# Recognizing a DUF3143 protein where greasy and acidic surfaces meet

A site that mixes hydrophobic side chains with glutamates poses a chemical problem: a binder must shield the greasy surface from water while leaving each carboxylate solvated or paired. Here the site belongs to a DUF3143 domain-containing protein from Cyanobacteriota, and the binder is an antibody Fv.

Target sequence: MATLPPAPTPLYNHPLPALEAWLRQLGASQSRSNVAHWDLHRPEWSARIEMEVEELRVSWHQEGRTTARQFPYGLSRADVEAAILAGP

Starting design: VH: QVQLVQSGAEVKKPGSSVKVSCKASGGDLSHLFFSWVRQAPGQGLEYLGWIDLYDGNTKYNEKFKGRVTITADKSTSTAYMELSSLRSEDTAVYYCARLKPLPGNYGVTIDYWGQGTMVTVSS VL: DVVMTQSPLSLPVTLGQPASISCRSSQSLVNSYGYTLLYWFQQRPGQSPRRLIYKASDLDSGVPDRFSGSGSGTDFTLKISRVEAEDVGVYYCMQLIQEPPTFGQGTKLEIK

The predicted pose of the binder on its target:
Amino acid sequence: MATLPPAPTPLYNHPLPALEAWLRQLGASQSRSNVAHWDLHRPEWSARIEMEVEELRVSWHQEGRTTARQFPYGLSRADVEAAILAGP
Amino acid sequence: QVQLVQSGAEVKKPGSSVKVSCKASGGDLSHLFFSWVRQAPGQGLEYLGWIDLYDGNTKYNEKFKGRVTITADKSTSTAYMELSSLRSEDTAVYYCARLKPLPGNYGVTIDYWGQGTMVTVSS
Amino acid sequence: DVVMTQSPLSLPVTLGQPASISCRSSQSLVNSYGYTLLYWFQQRPGQSPRRLIYKASDLDSGVPDRFSGSGSGTDFTLKISRVEAEDVGVYYCMQLIQEPPTFGQGTKLEIK
């Protein structure tokens, strides 16, 4: 099995298959209509994670509200993971 | 908005070295990446390399490996490019630029450029 | 390295007329997510380059909509629908599919 780069590694220093494996480990599912889009469902909120060209975009949906954040790929995987899982 | 201000023009003799600085100010200075690109008179653009300001990680164009050194001082938000063993064909405007890395192993983009530094190499 | 080839290298245009610049790459610039990693820069006389277009067709912030980009795979076009005096300069395409980033030779746009 392929292991992910260490958690402090910046996102840009991950091959795309590693980024996909990471998102699956978080519990996200790849969208059938757009391979760059990922959906994460948690009990209190859901999130759309979009691997755009210059940034990772995350949109959280909770109780009819949407909150969005953009993460440059220069950020560490650990920091981005913590930010995603913290929710809106 | 981040501003990139470069050091002044230089006149150098063949065989010597030049060190150009690029200072970032204003805007969000966290997680800055600097790249260096040059433009010889009447010629196109040629990429030299980049540095991650925070961890010092660098990547060089293989054409210049061994002659170019890119460094940074994160306390002053300044990147430096040093080119050694200068030749007349190194005469060019040297630009620093802010870059944004792309996901996977696709490299880096350039979205904002400094004013350029003319380096003239002549006997 | 990916070779980027522009044509024409010199483009004299009458004010108010359209202009078209071609860029061809030695390999596909499309990544596995379908993004085209092709960029266009404008360098006005005496100035630093400025990004005009990313992802082959997306205008950067503050770029007038008379500029447009098109193409996919290996063949790309930058168009100016009506050339204005401020459009004088050199235009470069750049690829990011493979390190190092590489540029086309440039196309010098002039008013005739």
């Amino acid at each position: 099995m392929a292991t992910l780069p260490p958690a402090p590694t910046p996102l840009y220093n991950h091959p795309l298959p590693a980024l996909e494996a990471w998102l699956r480990q978080l519990g996200a599912s790849q969208s059938r209509s757009n391979v760059a889009h990922w959906d994460l469902h948690r009990p209190e909120w859901s999130a759309r994670i979009e691997m755009e060209v210059e940034e990772l975009r995350v949109s959280w949906h909770q109780e009819g509200r949407t909150t969005a954040r953009q993460f440059p790929y220069g950020l560490s995987r650990a920091d981005v993971e913590a930010a995603i899982l913290a929710g809106p | 908005q981040v501003q990139l201000v470069q050091s002044g023009a230089e006149v150098k003799k063949p065989g010597s070295s030049v060190k150009v600085s690029c200072k970032a100010s204003g805007g969000d200075l966290s997680h800055l990446f600097f790249s260096w690109v040059r433009q010889a008179p009447g010629q196109g653009l040629e990429y030299l390399g980049w540095i991650d300001l925070y961890d010092g990680n660098t990547k060089y164009n293989e054409k210049f490996k061994g002659r170019v050194t890119i460094t940074a001082d994160k306390s002053t938000s300044t990147a430096y490019m040093e080119l050694s063993s200068l030749r007349s064909e190194d005469t060019a405007v040297y630009y620093c630029a802010r870059l944004k890395p792309l996901p996977g192993n696709y490299g880096v983009t350039i979205d904002y450029w400094g004013q350029g530094t003319m380096v003239t190499v002549s006997s | 390295d990916v070779v980027m080839t522009q044509s024409p290298l010199s483009l004299p245009v009458t004010l108010g007329q359209p202009a078209s610049i071609s860029c061809r790459s030695s390999q596909s610039l499309v990544n596995s997510y379908g993004y085209t990693l092709l960029y266009w820069f404008q360098q006005r006389p005496g100035q630093s380059p400025r990004r005009l277009i990313y992802k082959a067709s997306d205008l950067d912030s503050g770029v007038p909509d008379r500029f447009s980009g098109s193409g996919s795979g290996t063949d790309f076009t930058l168009k100016i629908s009506r050339v204005e005096a401020e459009d004088v300069g050199v235009y470069y395409c750049m690829q990011l599919i493979q390190e190092p980033p590489t540029f086309g030779q440039g196309t010098k746009l002039e008013i005739k």

Binder residues carry H: or L: for the heavy or light chain, and target residues have no prefix. Numbering runs sequentially along each chain, without an antibody scheme. All structures and binding outcomes are computed predictions, not measurements.

In the starting model, the heavy chain meets the target's loops at Y12, Y73 and G74. The light chain covers V35, A36 and a strand running from M51 to V53, and both chains converge on E54. Each variant is built on the running best and compared with it.

## The margins near Y12 and E52

H:N57Y replaces a CDR-H2 asparagine that only grazes Y12. Predicted affinity falls, and the starting design stays. The variant has no reliable bound structure, so crowding by the larger ring is only a possibility.

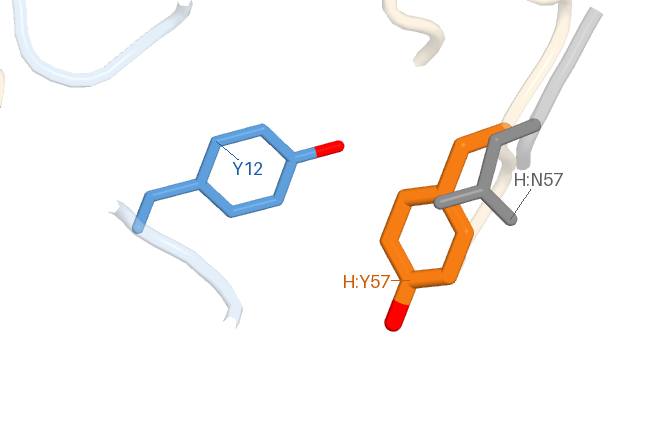
H:N57Y is overlaid on the earlier pose near Y12, with the old side chain gray, the new one orange and target residues blue. Here and below, any dashes link polar atoms that lie close in one sampled model; the text counts only contacts that most of the models share.

L:S32F changes a CDR-L1 serine that brushes L16 and V35, while L:K55Y changes a CDR-L2 lysine that pairs with E52 and rests on V53. The pair is predicted to be harmful and is dropped. No dependable pose emerges, although giving up the charge opposite E52 is a plausible cost.

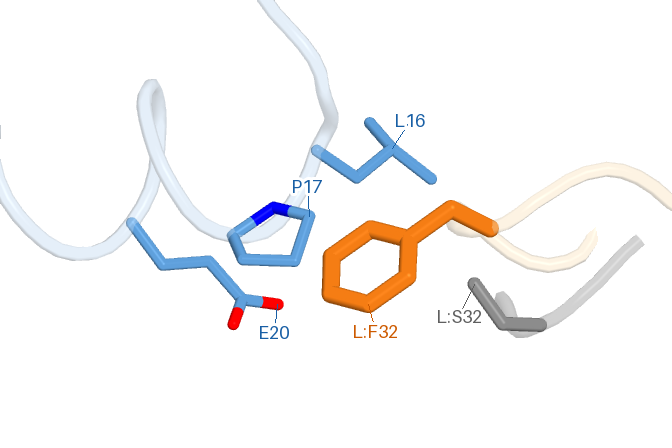
L:S32F is overlaid on the earlier pose beside L16, P17 and E20.

## The M51–V53 strand and its surroundings

In CDR-H3, H:P103M replaces a proline lying against Y73, and H:T109S trims a threonine touching E54. Predicted affinity rises, and both mutations enter the running best. H:M103 reaches M51 and V53 as well as Y73, and its backbone hydrogen-bonds to that of V53. H:S109 hydrogen-bonds to E54. These additions apparently outweigh the loop's lost contacts with H14 and L16, though neither mutation can be credited alone.

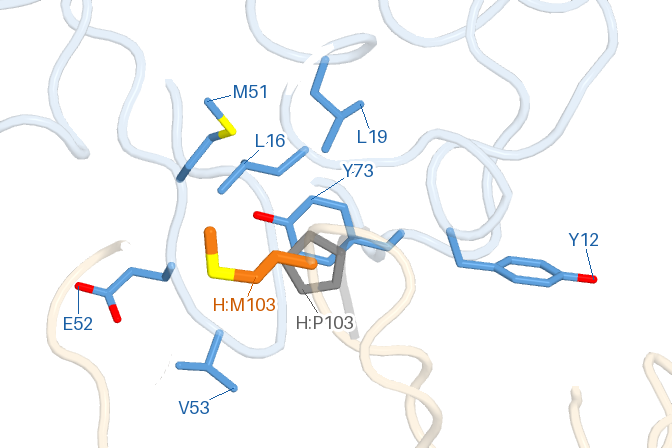
H:P103M is shown among target residues including M51, V53 and Y73.

Another variant combines H:D52F, H:G104I and L:K55L. The aspartate hydrogen-bonds to Y12, the glycine skims H14, P15, L16 and L19, and the lysine meets E52 and V53. The result is a predicted loss, and none is kept. H:F52 contacts P10, Y12 and G74, H:I104 contacts L16, and L:L55 retains only V53. The added hydrophobic contact probably fails to repay the lost hydrogen bond and salt bridge.

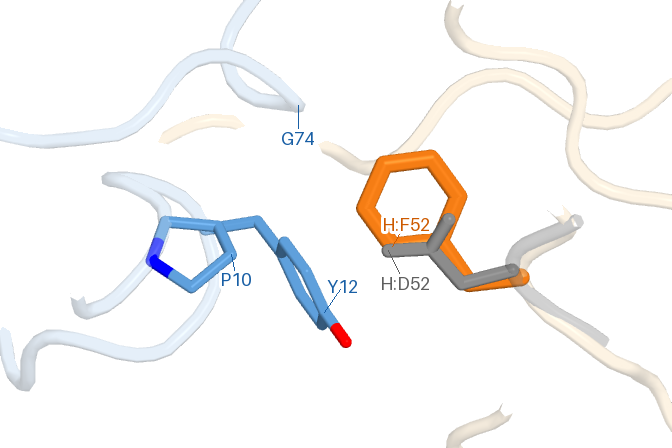
H:D52F is shown with P10, Y12 and G74.

L:Y39F removes a CDR-L1 hydroxyl that hydrogen-bonds to E54. Predicted affinity is essentially unchanged, and the running best keeps tyrosine. The phenylalanine hardly reaches E54, suggesting that this bond is dispensable, perhaps because the carboxylate has other partners.

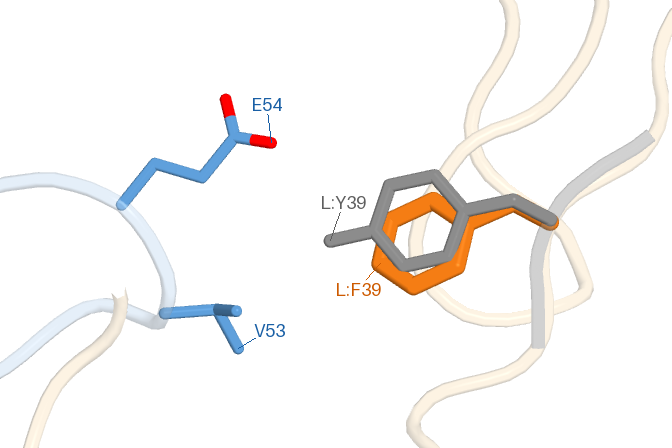
L:Y39F is shown beside V53 and E54.

## The Y12 loop and the V53 patch

H:N105M and H:Y106S alter neighbors in CDR-H3. The asparagine lightly touches the stretch from Y12 to P15, and the tyrosine now has no persistent contact. This variant is expected to be a stronger binder and becomes the running best. H:M105 lies along N13, H14 and P15, while H:S106 stays free of the target. Either the new packing or removal of an idle ring could be responsible.

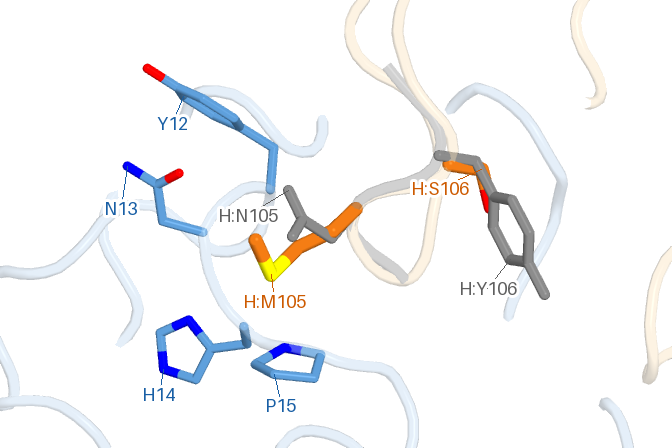
H:N105M and H:Y106S are shown with Y12, N13, H14 and P15.

H:F33T shrinks a CDR-H1 side chain covering Y12 and G74, and L:L37W enlarges a CDR-L1 leucine resting on V53. Predicted affinity falls sharply, so both are discarded. The threonine loses hold of the target, whereas the tryptophan still meets V53. Uncovering Y12 is a likely cost, and excess bulk at V53 may add to it.

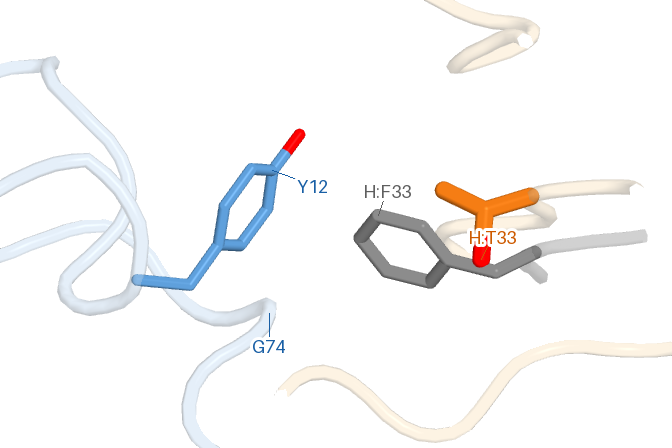
H:F33T is shown with Y12 and G74.

## Where CDR-H3 and CDR-L1 flank the strand

H:L102E changes a leucine lying against V53 and E54. It comes with L:Y33W, at a tyrosine that hydrogen-bonds to E20 and nestles among L16, V35, A36 and M51. The predicted loss is large, and the running best stands. The complex cannot be modelled with confidence, but repulsion between the new glutamate and E54 is a reasonable suspicion.

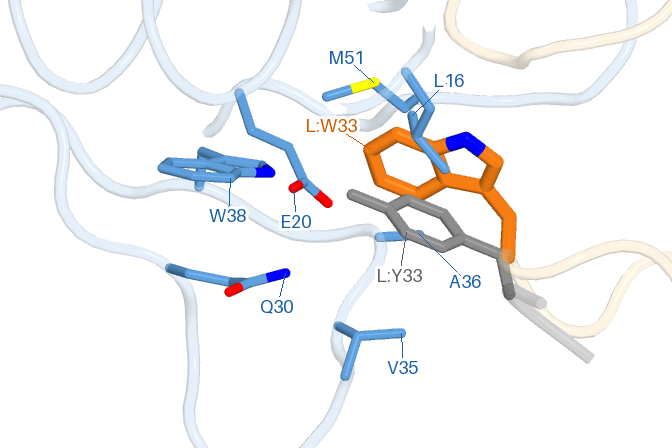
L:Y33W is overlaid on the earlier pose near L16, E20, V35, A36 and M51.

H:L102W alone puts an indole in place of the same leucine at V53 and E54. It is expected to reduce affinity and is not retained. The tryptophan touches V53 but not E54, and neighboring H:M103 loses both its packing and its backbone bond with V53. The large ring seems to pry the loop from the strand.

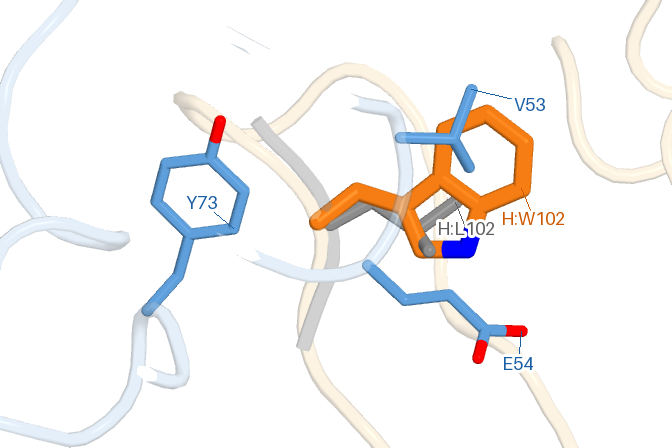
H:L102W is shown with V53, E54 and Y73.

H:P101V replaces a proline touching Y12 and Y73. Alongside it, L:Y35F alters a tyrosine that covers A36, E52 and V53 and hydrogen-bonds to the M51 backbone. The variant is expected to be a weaker binder and is set aside. Both new residues keep their packing partners, but the bond to M51 disappears. That loss may explain the result, as may greater loop flexibility without proline.

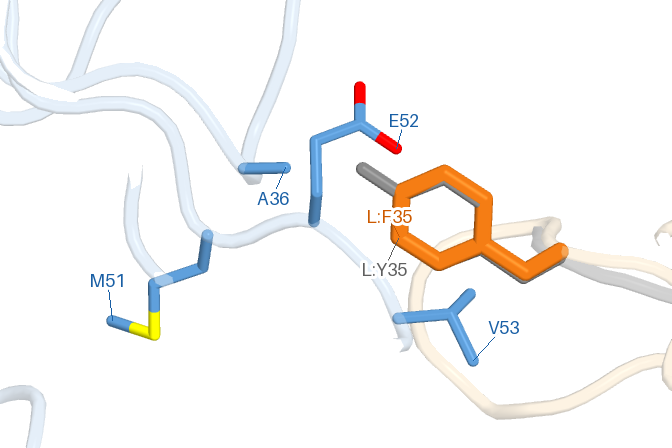
L:Y35F is shown with A36, M51, E52 and V53.

H:P101E changes the same proline at Y12 and Y73, while L:Y39K replaces the tyrosine bonded to E54. Together they are predicted to be very harmful, and neither is kept. There is no trustworthy pose to interpret, though burying a carboxylate against aromatic rings would probably be costly.

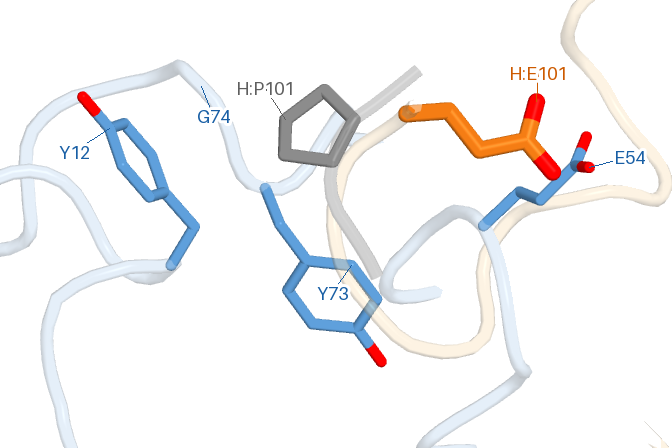
H:P101E is overlaid on the earlier pose near Y12, E54, Y73 and G74.

H:K100R, H:L102V and L:Y33W respectively change a lysine paired with E54, the leucine on V53 and E54, and the tyrosine bonded to E20. Predicted affinity falls, leaving the running best in place. The arginine pairs with E54 and E55, the tryptophan preserves the packing and the E20 bond, and the valine contacts only V53. With several contacts gained, the cause is unclear, although valine may fill the leucine's space poorly.

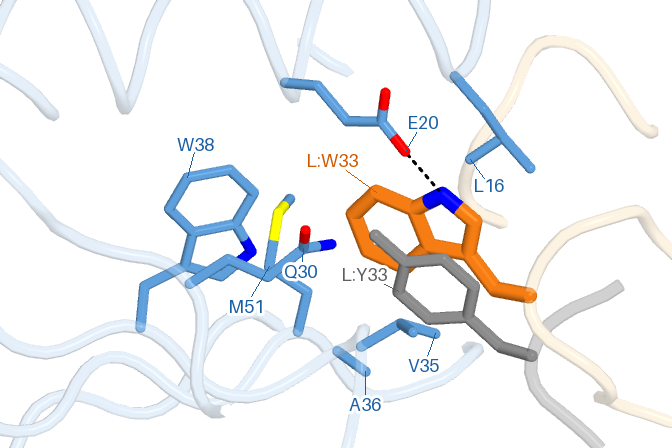
L:Y33W is shown with L16, E20, Q30, V35, A36, W38 and M51.

## Around Y12 and across the light chain

H:F33L, H:D55V and H:M105N come together. The phenylalanine covers Y12 and G74, the CDR-H2 aspartate grazes Y12, and the methionine lines N13 to P15. The combination brings a predicted gain and is carried forward. H:L33 keeps Y12 covered, H:V55 reaches P10, and H:N57 gains a hydrogen bond to Y12, while the restored asparagine makes only glancing contact. A better fit around P10 and Y12 may be the reason, and the methionine's packing appears nonessential.

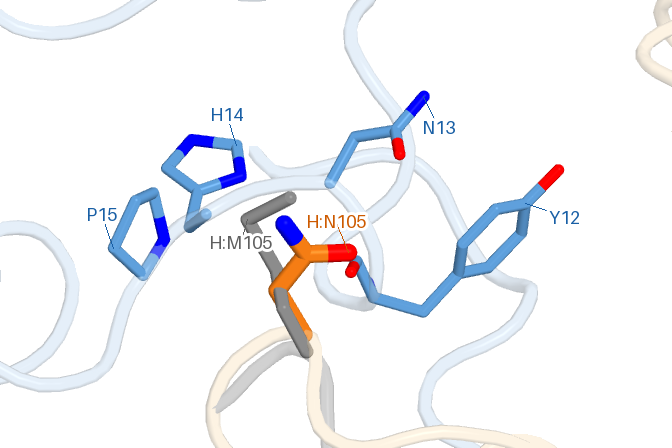
H:M105N is shown beside Y12, N13, H14 and P15.

L:L96A shortens a CDR-L3 leucine that has no lasting contact with the target. The mutation is expected to enhance affinity and joins the running best. The alanine makes no steady contact either, and E54 loses its salt bridge to H:K100 and its hydrogen bond to L:Y39. The contacts do not explain this result.

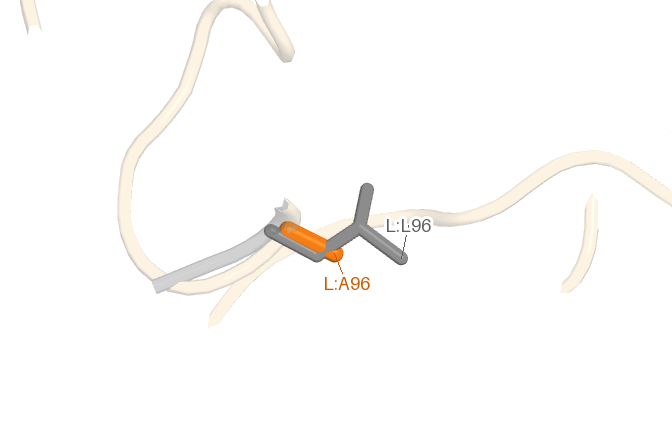
L:L96A is shown with no target residue close enough to draw.

L:Y33F removes a hydroxyl that now bonds to both E20 and Q30, and L:L37Q replaces the leucine on V53 with a polar residue. Predicted affinity falls steeply, and neither is adopted. The phenylalanine keeps the ring's packing but loses the hydrogen bonds, while the glutamine scarcely reaches V53. Both losses may contribute.

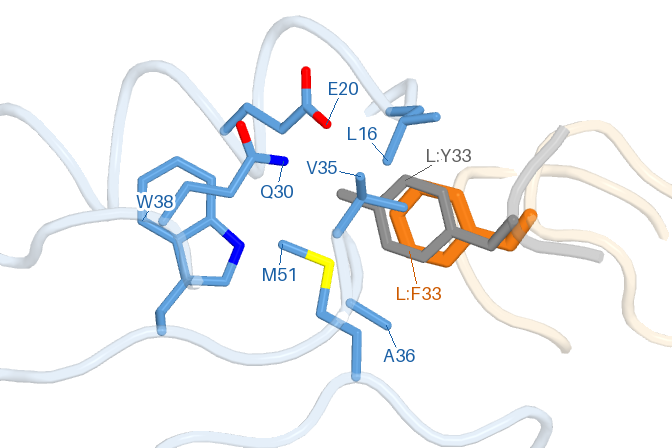
L:Y33F is shown with L16, E20, Q30, V35, A36, W38 and M51.

## The interface as a whole

The best design carries H:F33L, H:D55V, H:P103M, H:Y106S, H:T109S and L:L96A. Its interface is confidently modelled, and it is predicted to bind far more strongly than the starting design.

Final design: VH: QVQLVQSGAEVKKPGSSVKVSCKASGGDLSHLLFSWVRQAPGQGLEYLGWIDLYVGNTKYNEKFKGRVTITADKSTSTAYMELSSLRSEDTAVYYCARLKPLMGNSGVSIDYWGQGTMVTVSS VL: DVVMTQSPLSLPVTLGQPASISCRSSQSLVNSYGYTLLYWFQQRPGQSPRRLIYKASDLDSGVPDRFSGSGSGTDFTLKISRVEAEDVGVYYCMQAIQEPPTFGQGTKLEIK

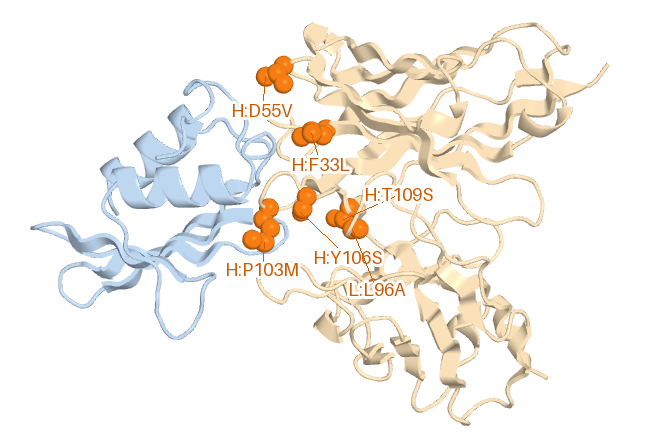
The final complex is shown with the target pale blue, the binder pale orange and side chains that differ from the start as orange spheres.

The predictions favor hydrophobic side chains of the proper size over the target's nonpolar surface: H:L33 and H:W50 on Y12, H:P101 on Y12 and Y73, and H:L102 and L:L37 on V53. They also favor H:M103, which packs against M51 and Y73 while its backbone pairs with V53.

Around this core, they favor keeping polar partners: H:D52 for Y12, tyrosine at L:33 for E20 and Q30, tyrosine at L:35 for the M51 backbone, and L:K55 for E52. E54 is served by L:R51 and H:S109, and seems able to spare other bonds. Just off the interface, alanine is preferred to leucine at L:96.

The changes to avoid are acidic residues at H:101 or H:102, tryptophan in place of either leucine on V53, tyrosine at H:57, and polar replacements at H:33 or L:37. Most of these preferences come from combined mutations, so the overall predicted pattern of snug packing with polar anchors is firmer than the verdict on any one residue.